# Substitutions at an antibody interface with a DUF433 protein

## The starting interface

The starting design is an antibody Fv modelled against a DUF433 domain-containing protein from a candidate division KSB1 bacterium.

Target: MTRRTFGEYLVADPNICHGRLTFKGTCILVEDVLDMVSKGMNWDDIISEWHGSLTREAIMEAVSLAGEAYGEKKEKRRKARSHVSARRTHARQPA

Starting design: VH: QVHLQQSGAELMKPGASVKISCKATGYSINFFAIEWVKQRPGHGLEWLGEIDPSDGTTHYNEKFKGKATFTTDTSSNTAYMQLSSLTSEDSAVYYCSRDGPQEYFIYWGQGTSVTVSS VL: DIVMTQATPSIPVTPGESVSISCRSNKSLLDSYGFTLLYWFLQRPGQSPRLLIFRVSNRFSGVPDRFSGSGSGTAFTLRISRVEAADVGIYFCLQGLELPFTFGAGTKLELK

Predicted complex (target, then binder):
């Protein structure tokens, strides 16, 4: 697995957050921020929850990347996937 | 900014039920899970369970299953915990707490003291 | 349930000293994503608990840098350099790996 950069703000670096897609210079998972967007959080509130580590421009790039992935999925799909756990950084046993 | 305001102290009789409120200001409760925690002298902190207001999902600590029930009211931005069939073992301070995106228990209410008379 | 052990119930300190508080789990706290789910809290007298450190070593917003966390697997340490009067209280560790979430019994920091 090698380091991959996605535009100006996003990176998948095997040495950072176990190679997950993050915002550069942080261990903030792009998927966690996109989940906040999808829930309809105000973007200023999203930025506030990350305490100055996240910019509006970075969020815009993450949303744009999600749109590009949809186009690729349309061409390649067959089945799904679950990239699971929209979690708040913890694992849970089923109750 | 983010603040959790709990309802006031309760003096209760054995066998009764009590409902504790946790009113959030500074954010919509819909966006983050609420945890409930019990503290008695000599017993430390015990996790009672949690509720995710976005979809209503709950997880209860097995030790308190049937004792505590969690609900939310999005229109009043308030989470609730009901304790049923009260005994002296339920006398404690109870906290609500909100999780964050990477952390647990990042904001805490001021605590609600419940005293069950014997 | 995961058992969290804080073997030292109380530590007397003089302001300006450095102190370490230990916490152990009976099981590794490493999750499937490679995060170690160990958290530290302070409860000052008469107050609610306050998050200090998440995932072993990350200071929560507003926590002074004289607080630091370390450890791995099952053994963890909270270090407080230059202890101040405001640091008096009970320190709890928490595991967030499995439900039910479980806290250590606490270590009380007292001024002497």
């Amino acid at each position: 697995m090698t380091r991959r950069t996605f535009g100006e703000y996003l990176v998948a670096d095997p040495n950072i957050c176990h190679g997950r897609l993050t915002f550069k210079g942080t261990c903030i998972l792009v998927e966690d921020v996109l989940d906040m967007v999808s829930k309809g959080m105000n973007w200023d509130d999203i930025i506030s929850e990350w305490h100055g580590s996240l910019t509006r421009e970075a969020i815009m790039e993450a949303v744009s990347l999600a749109g590009e992935a949809y186009g690729e999925k349309k061409e390649k799909r067959r089945k799904a996937r679950s990239h699971v756990s929209a979690r708040r950084t913890h694992a849970r046993q089923p109750a | 900014q983010v603040h959790l305001q709990q309802s006031g102290a309760e003096l209760m009789k054995p066998g009764a039920s009590v409902k504790i409120s946790c009113k959030a200001t500074g954010y919509s409760i819909n966006f983050f899970a609420i945890e409930w925690v019990k503290q008695r002298p000599g017993h430390g902190l015990e996790w009672l369970g949690e509720i995710d207001p976005s979809d209503g999902t709950t997880h209860y600590n097995e030790k308190f299953k049937g004792k505590a029930t969690f609900t939310t009211d999005t229109s009043s931005n308030t989470a609730y915990m009901q304790l049923s069939s009260l005994t002296s073992e339920d006398s404690a301070v109870y906290y609500c707490s909100r999780d964050g995106p990477q952390e647990y228990f990042i904001y805490w209410g001021q605590g609600t003291s419940v005293t069950v008379s014997s | 349930d995961i058992v969290m052990t804080q073997a030292t119930p109380s530590i007397p300190v003089t302001p300006g000293e450095s102190v370490s508080i230990s916490c152990r789990s009976n099981k590794s706290l490493l999750d499937s994503y490679g995060f170690t789910l160990l958290y530290w809290f302070l409860q000052r007298p008469g107050q609610s608990p306050r998050l200090l450190i998440f995932r072993v070593s990350n200071r929560f917003s507003g926590v002074p840098d004289r607080f630091s966390g370390s450890g791995s697997g099952t053994a963890f340490t909270l270090r407080i350099s230059r202890v101040e009067a405001a640091d008096v209280g009970i320190y709890f560790c928490l595991q967030g790996l499995e439900l039910p979430f479980t806290f250590g019994a606490g270590t009380k920091l007292e001024l002497k």

Numbering runs sequentially along each chain. The prefixes H: and L: mark the antibody's heavy and light chains, and unprefixed residues belong to the target. All structures here are computed, as is every verdict on whether a substitution helps, harms or preserves binding; nothing is measured.

In CDR-H1, H:Phe31 lies against Lys39, Gly40 and Met41, and H:Phe32 against Met41 and Glu49. From CDR-H3, H:Arg98 forms a salt bridge with Glu49, while H:Pro101 and H:Gln102 meet Trp50. CDR-L1 covers Cys17, His18 and Arg20, and L:Ser61 touches His51. Further salt bridges join H:Glu50 to Arg92 and L:Asp31 to Arg87. Each design is compared with the baseline, the best design up to that point.

## CDR-H3 and the surrounding loops

Design 1 combines H:F31P with L:L97Y and is predicted to diminish binding. H:Phe31 originally covers Lys39 to Met41, whereas L:Leu97 only grazes Ala91. The variant cannot be placed reliably on the target. Losing the aromatic ring is a plausible cause, but the two substitutions cannot be separated.

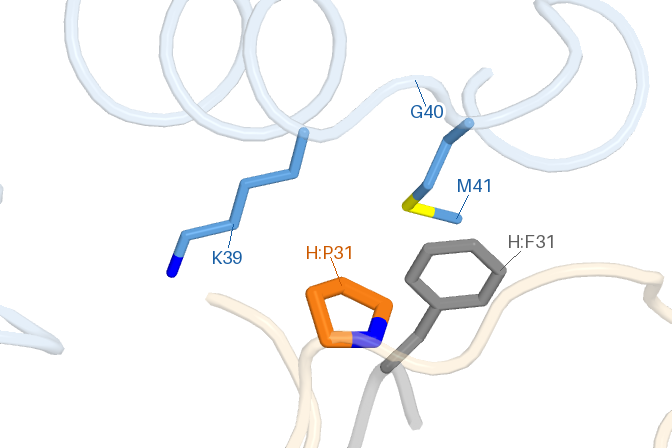
H:F31P beside Lys39, Gly40 and Met41, with the old side chain gray, the new one orange and target residues blue. These views use one predicted model apiece and draw its polar contacts as dashes; the description keeps to bonds found in a majority of the models.

With H:G100N and L:Y33F, in design 2, computed binding goes down. H:Gly100 has no stable target contact in the baseline, and L:Tyr33 rests on Arg20. The variant's position is uncertain, leaving open whether reduced loop flexibility or the missing hydroxyl matters.

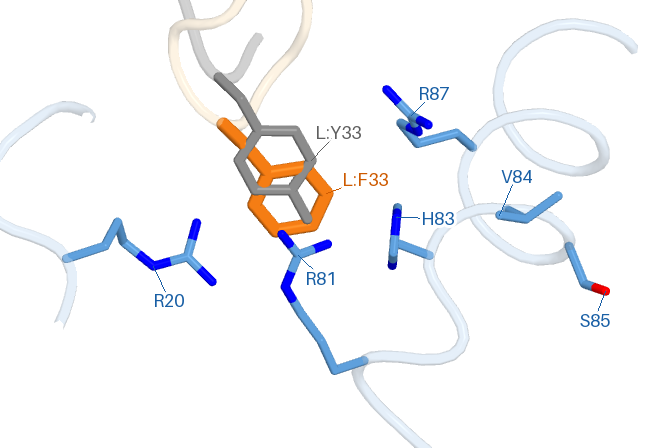
L:Y33F with target residues including Arg20 and Arg87.

Design 3 introduces H:P101Y and H:I106P, which together are predicted to boost binding. Where proline meets only Trp50, H:Tyr101 packs against Asp32, Met36 and Trp50 and hydrogen-bonds to Asp35 and Lys39. A ring tipped with a hydroxyl seems well suited to this mixture of nonpolar and charged groups. Position H:106 loses a faint contact with Glu49. The antibody also shifts, letting L:Tyr33 reach Leu29 and hydrogen-bond to Glu31, although H:Glu103 comes close to the similarly charged Glu49. This design becomes the baseline.

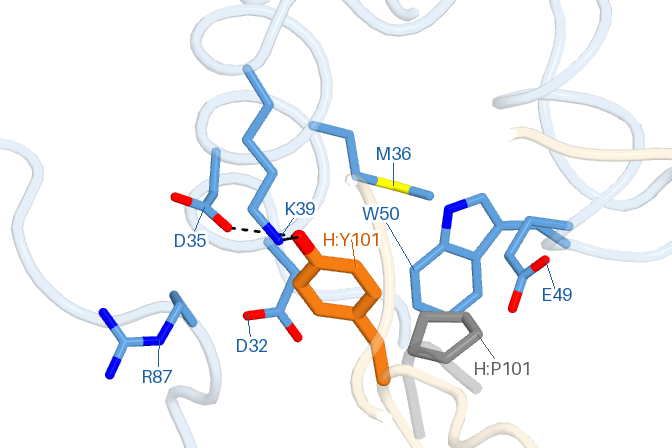
H:P101Y among Asp32, Asp35, Met36, Lys39 and Trp50.

The pair H:G100K and H:E103L, in design 4, is predicted to be deleterious. The lysine packs against Glu49 and Trp50 and hydrogen-bonds to the Glu49 backbone. The leucine removes the charge near Glu49, but also the glutamate's hydrogen bond to His51. As the complex rearranges, H:Phe32 gains Met36, while H:Tyr101 loses Lys39 and Trp50 and H:Gln102 loses its bond to the Cys27 backbone. These losses apparently outweigh the gains.

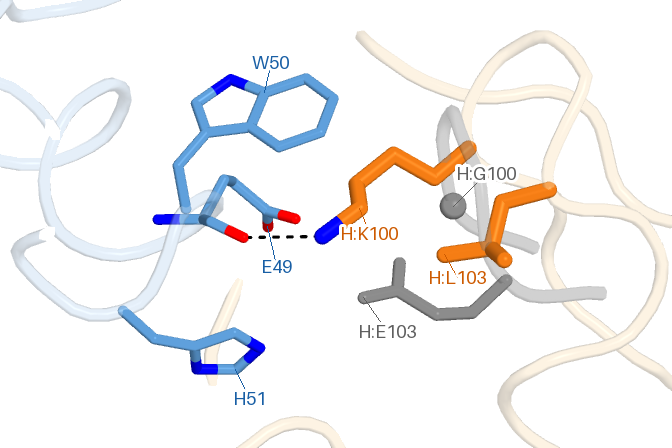
H:G100K and H:E103L near Glu49, Trp50 and His51.

Design 5, carrying H:N30T and H:D99N, is more likely to bind, by the model. Neither original residue holds a steady target contact. Afterward H:Thr30 still has none, H:Asn99 merely brushes His90, and L:Leu99 no longer rests on Arg92. The contacts do not explain the gain. Both substitutions pass into the new baseline.

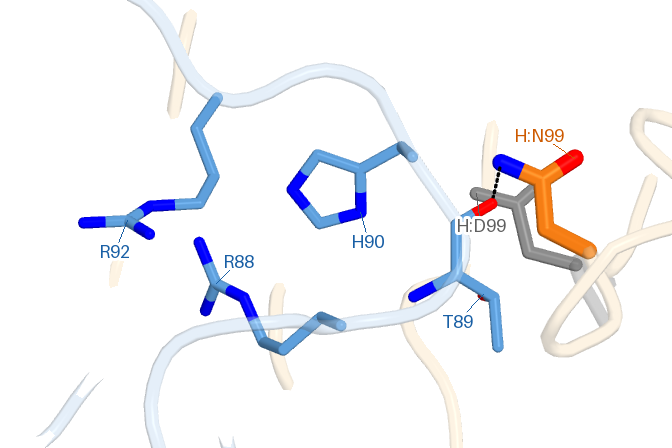
H:D99N with Arg88, Thr89, His90 and Arg92.

Design 6 makes the substitutions L:F35N and L:S61V, and computed binding falls. L:Phe35 covers Cys17, His18 and Cys27, a patch that the smaller, polar asparagine fails to engage. Valine keeps the serine's contact with His51, which points tentatively to the lost ring as the cause. The antibody moves as well, costing L:Tyr33 its hold on Glu31 and H:Tyr101 its packing on Asp35.

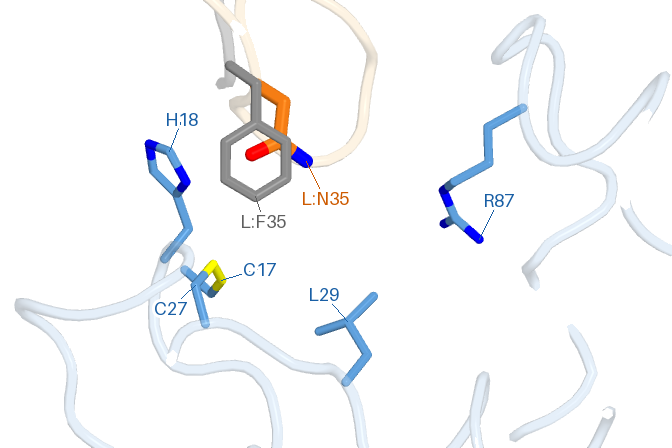
L:F35N beside Cys17, His18 and Cys27.

In design 7, H:F32K and L:G96E are predicted to be severely damaging. H:Phe32 lies on Met41 and Glu49 in the baseline, while L:Gly96 makes no lasting target contact. Lysine might be expected to complement Glu49, yet no credible arrangement emerges. Either the loss of the ring or crowding by the new glutamate could be responsible.

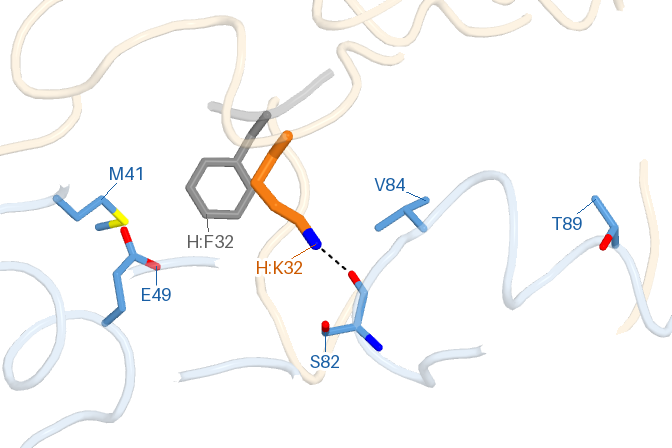
H:F32K with target residues including Met41 and Glu49.

## CDR-L1 and the surface from His18 to Glu31

Design 8 contains only L:G34R, which is predicted to be advantageous. The glycine's backbone hydrogen bond to His18 survives, and arginine adds packing against the same residue as the antibody repositions. The benefit probably comes from supplying a side chain where there was none, since no salt bridge appears. The baseline now includes L:Arg34.

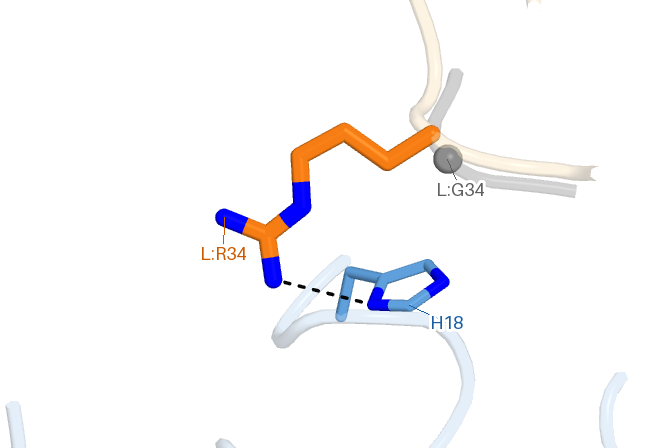
L:G34R next to His18.

L:Y33D, in design 9, is predicted to diminish binding. The tyrosine spans Arg20, Leu29 and Glu31 and hydrogen-bonds to the last of these. Aspartate only skims His18, Arg20 and Arg88, and in the shifted complex L:Phe35 loses Cys27. An opposite charge near Arg20 seems a poor replacement for the ring's reach.

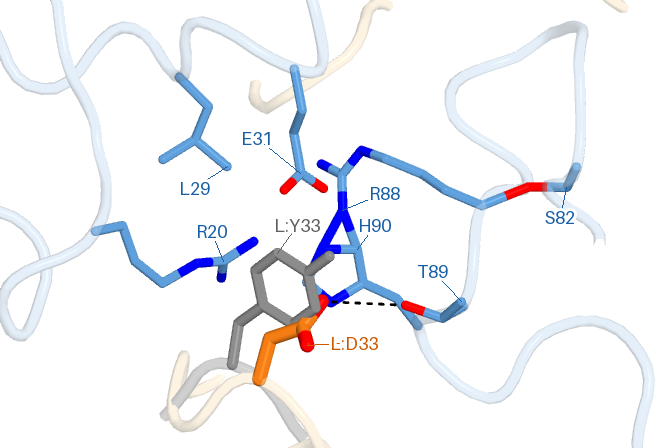
L:Y33D with Arg20, Leu29, Glu31 and Arg88.

Design 10 places L:Y33V at the same position and is less likely to bind than the baseline, by the model. The antibody again moves, and valine makes only glancing contact with His18 and Arg20. Since both a short acidic and a short nonpolar residue fall behind, the site appears to need tyrosine's size and perhaps its hydroxyl. Design 2 is consistent with this, though it includes a second substitution and precedes the Glu31 bond.

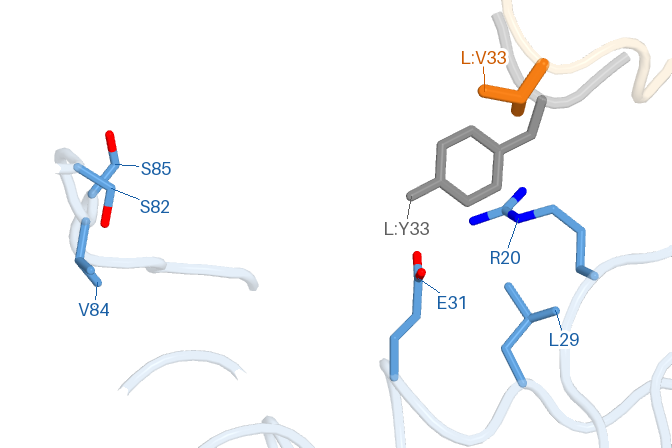
L:Y33V with Arg20, Leu29 and Glu31.

## The heavy-chain loops around Met41, Trp50 and His51

Computed binding goes down with H:F31M, in design 11. Methionine retains Met41 in a shifted complex but gives up the phenylalanine's contacts with Lys39 and Gly40. Hydrophobicity alone seems insufficient, perhaps because a flat ring covers this stretch better than a flexible chain.

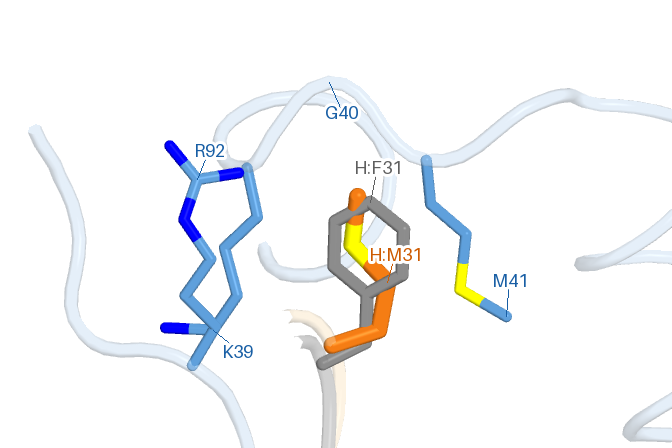
H:F31M beside Lys39, Gly40 and Met41.

Design 12 joins H:F32S to H:Q102L and is predicted to diminish binding sharply. The model finds no dependable placement for it. Serine lacks the ring that meets Met41 and Glu49, and leucine lacks the amide of H:Gln102, a residue that hydrogen-bonds to the Cys27 backbone and rests on Trp50. As in design 7, a large drop accompanies removal of H:Phe32, but neither design isolates it.

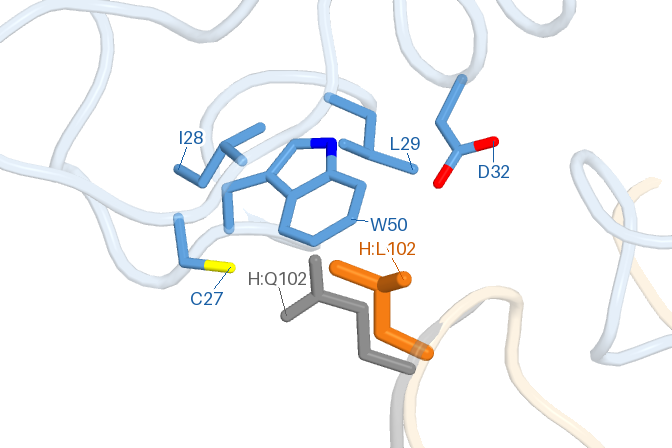
H:Q102L, laid onto the earlier design's pose, with Cys27, Ile28, Leu29, Asp32 and Trp50.

H:Y104Q and L:R55I, in design 13, are predicted to be deleterious. H:Tyr104 has only a marginal contact with Arg87, L:Arg55 has no persistent one, and neither replacement engages the target. The antibody nevertheless shifts, and L:Phe60 leaves His51. The effect may be indirect, arising from how these residues support neighboring loops.

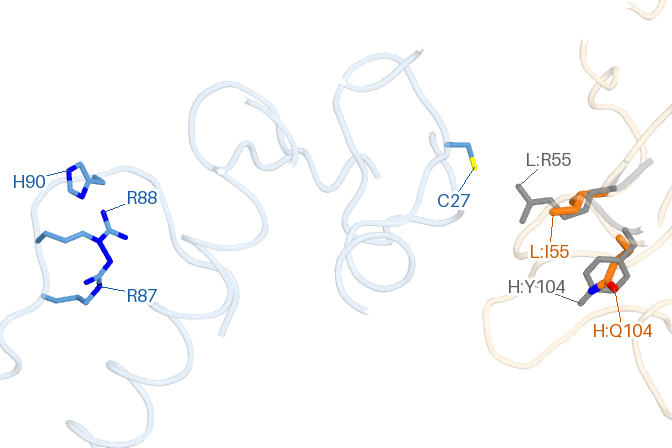
H:Y104Q and L:R55I with Cys27, Arg87, Arg88 and His90.

Design 14 restores the original proline through H:Y101P, and computed binding drops steeply. Proline packs against Met36, Glu49 and Trp50 but loses Asp32 and the hydrogen bonds to Asp35 and Lys39. In the altered complex, H:Glu103 also parts from His51. This single reversion shows the tyrosine's importance in the model and suggests that it drives the gain in design 3.

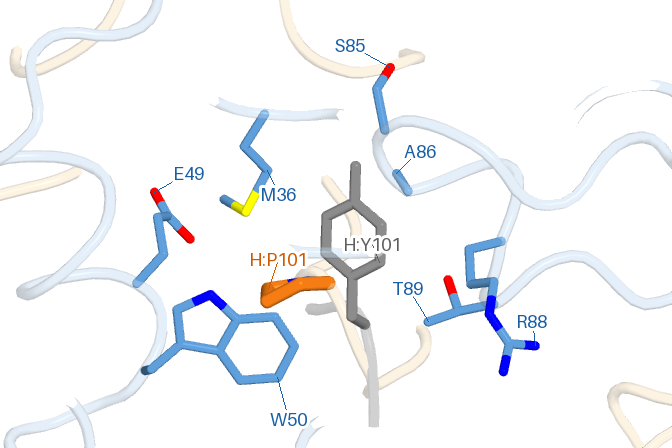
H:Y101P with Met36, Glu49 and Trp50.

H:E103D, in design 15, is predicted to be damaging. Glutamate both packs against His51 and hydrogen-bonds to it, whereas aspartate scarcely reaches it and the antibody shifts. With charge unchanged, the missing methylene is the likely explanation. The leucine of design 4 loses this bond too.

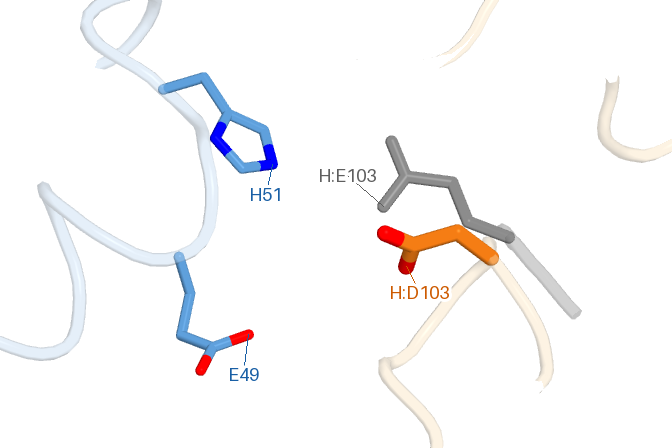
H:E103D near Glu49 and His51.

Design 16, with H:F31E, is far less likely to bind, by the model. The ring over Lys39 to Met41 is gone, and the variant has no well-defined position. Although Lys39 offers a possible charge partner, a carboxylate probably suits the surface of Gly40 and Met41 poorly. This agrees with the preference for phenylalanine over methionine and proline.

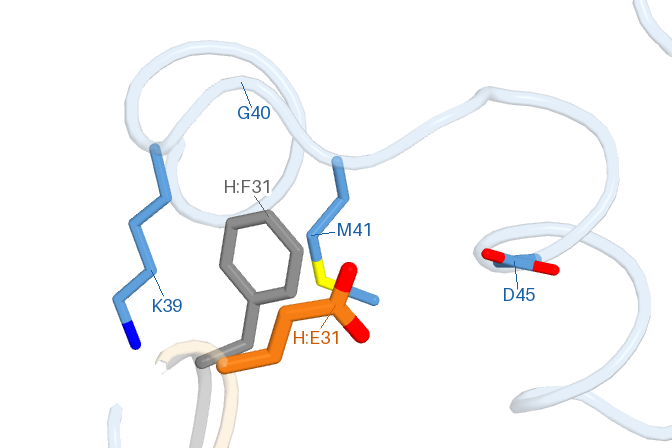
H:F31E, laid onto the earlier design's pose, with Lys39, Gly40, Met41 and Asp45.

Design 17 pairs H:Y101D with L:L97W and is predicted to be strongly deleterious. L:Leu97 has no steady target contact in the baseline, and the variant cannot be docked with confidence. Aspartate removes the tyrosine's ring and would bring negative charge near Asp32 and Asp35. That reading fits design 14, although the bulky tryptophan may contribute.

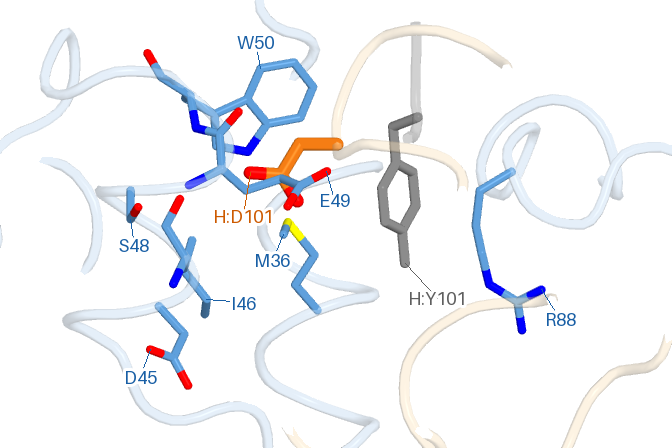
H:Y101D, laid onto the earlier design's pose, with target residues including Met36, Glu49 and Trp50.

## The resulting interface

The best design overall is design 8, which carries H:N30T, H:D99N, H:P101Y, H:I106P and L:G34R. It is predicted to bind far better than the starting design, and its modelled interface is moderately confident.

Final design: VH: QVHLQQSGAELMKPGASVKISCKATGYSITFFAIEWVKQRPGHGLEWLGEIDPSDGTTHYNEKFKGKATFTTDTSSNTAYMQLSSLTSEDSAVYYCSRNGYQEYFPYWGQGTSVTVSS VL: DIVMTQATPSIPVTPGESVSISCRSNKSLLDSYRFTLLYWFLQRPGQSPRLLIFRVSNRFSGVPDRFSGSGSGTAFTLRISRVEAADVGIYFCLQGLELPFTFGAGTKLELK

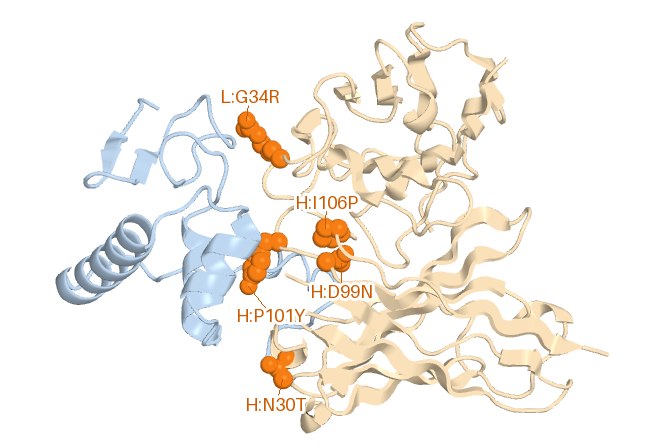
The whole final complex, with the target pale blue, the binder pale orange and side chains that differ from the start as orange spheres.

The predictions favor aromatic coverage combined with well-placed hydrogen bonds. Single substitutions support tyrosine at H:101, between Met36 and Trp50 and bonded to Asp35 and Lys39; phenylalanine at H:31, over Lys39 to Met41; and tyrosine at L:33, spanning Arg20, Leu29 and Glu31. They also favor arginine over glycine at L:34, against His18, and the length of glutamate at H:103, for reaching His51.

Paired substitutions argue less directly for keeping H:Phe32 on Met41 and Glu49, L:Phe35 on Cys17, His18 and Cys27, and H:Gln102 at the Cys27 backbone. The salt bridge from H:Arg98 to Glu49 persists but is untested. The predictions disfavor shrinking the aromatic residues, exchanging them for charges merely because an opposite charge lies nearby, and adding contacts that displace H:Tyr101.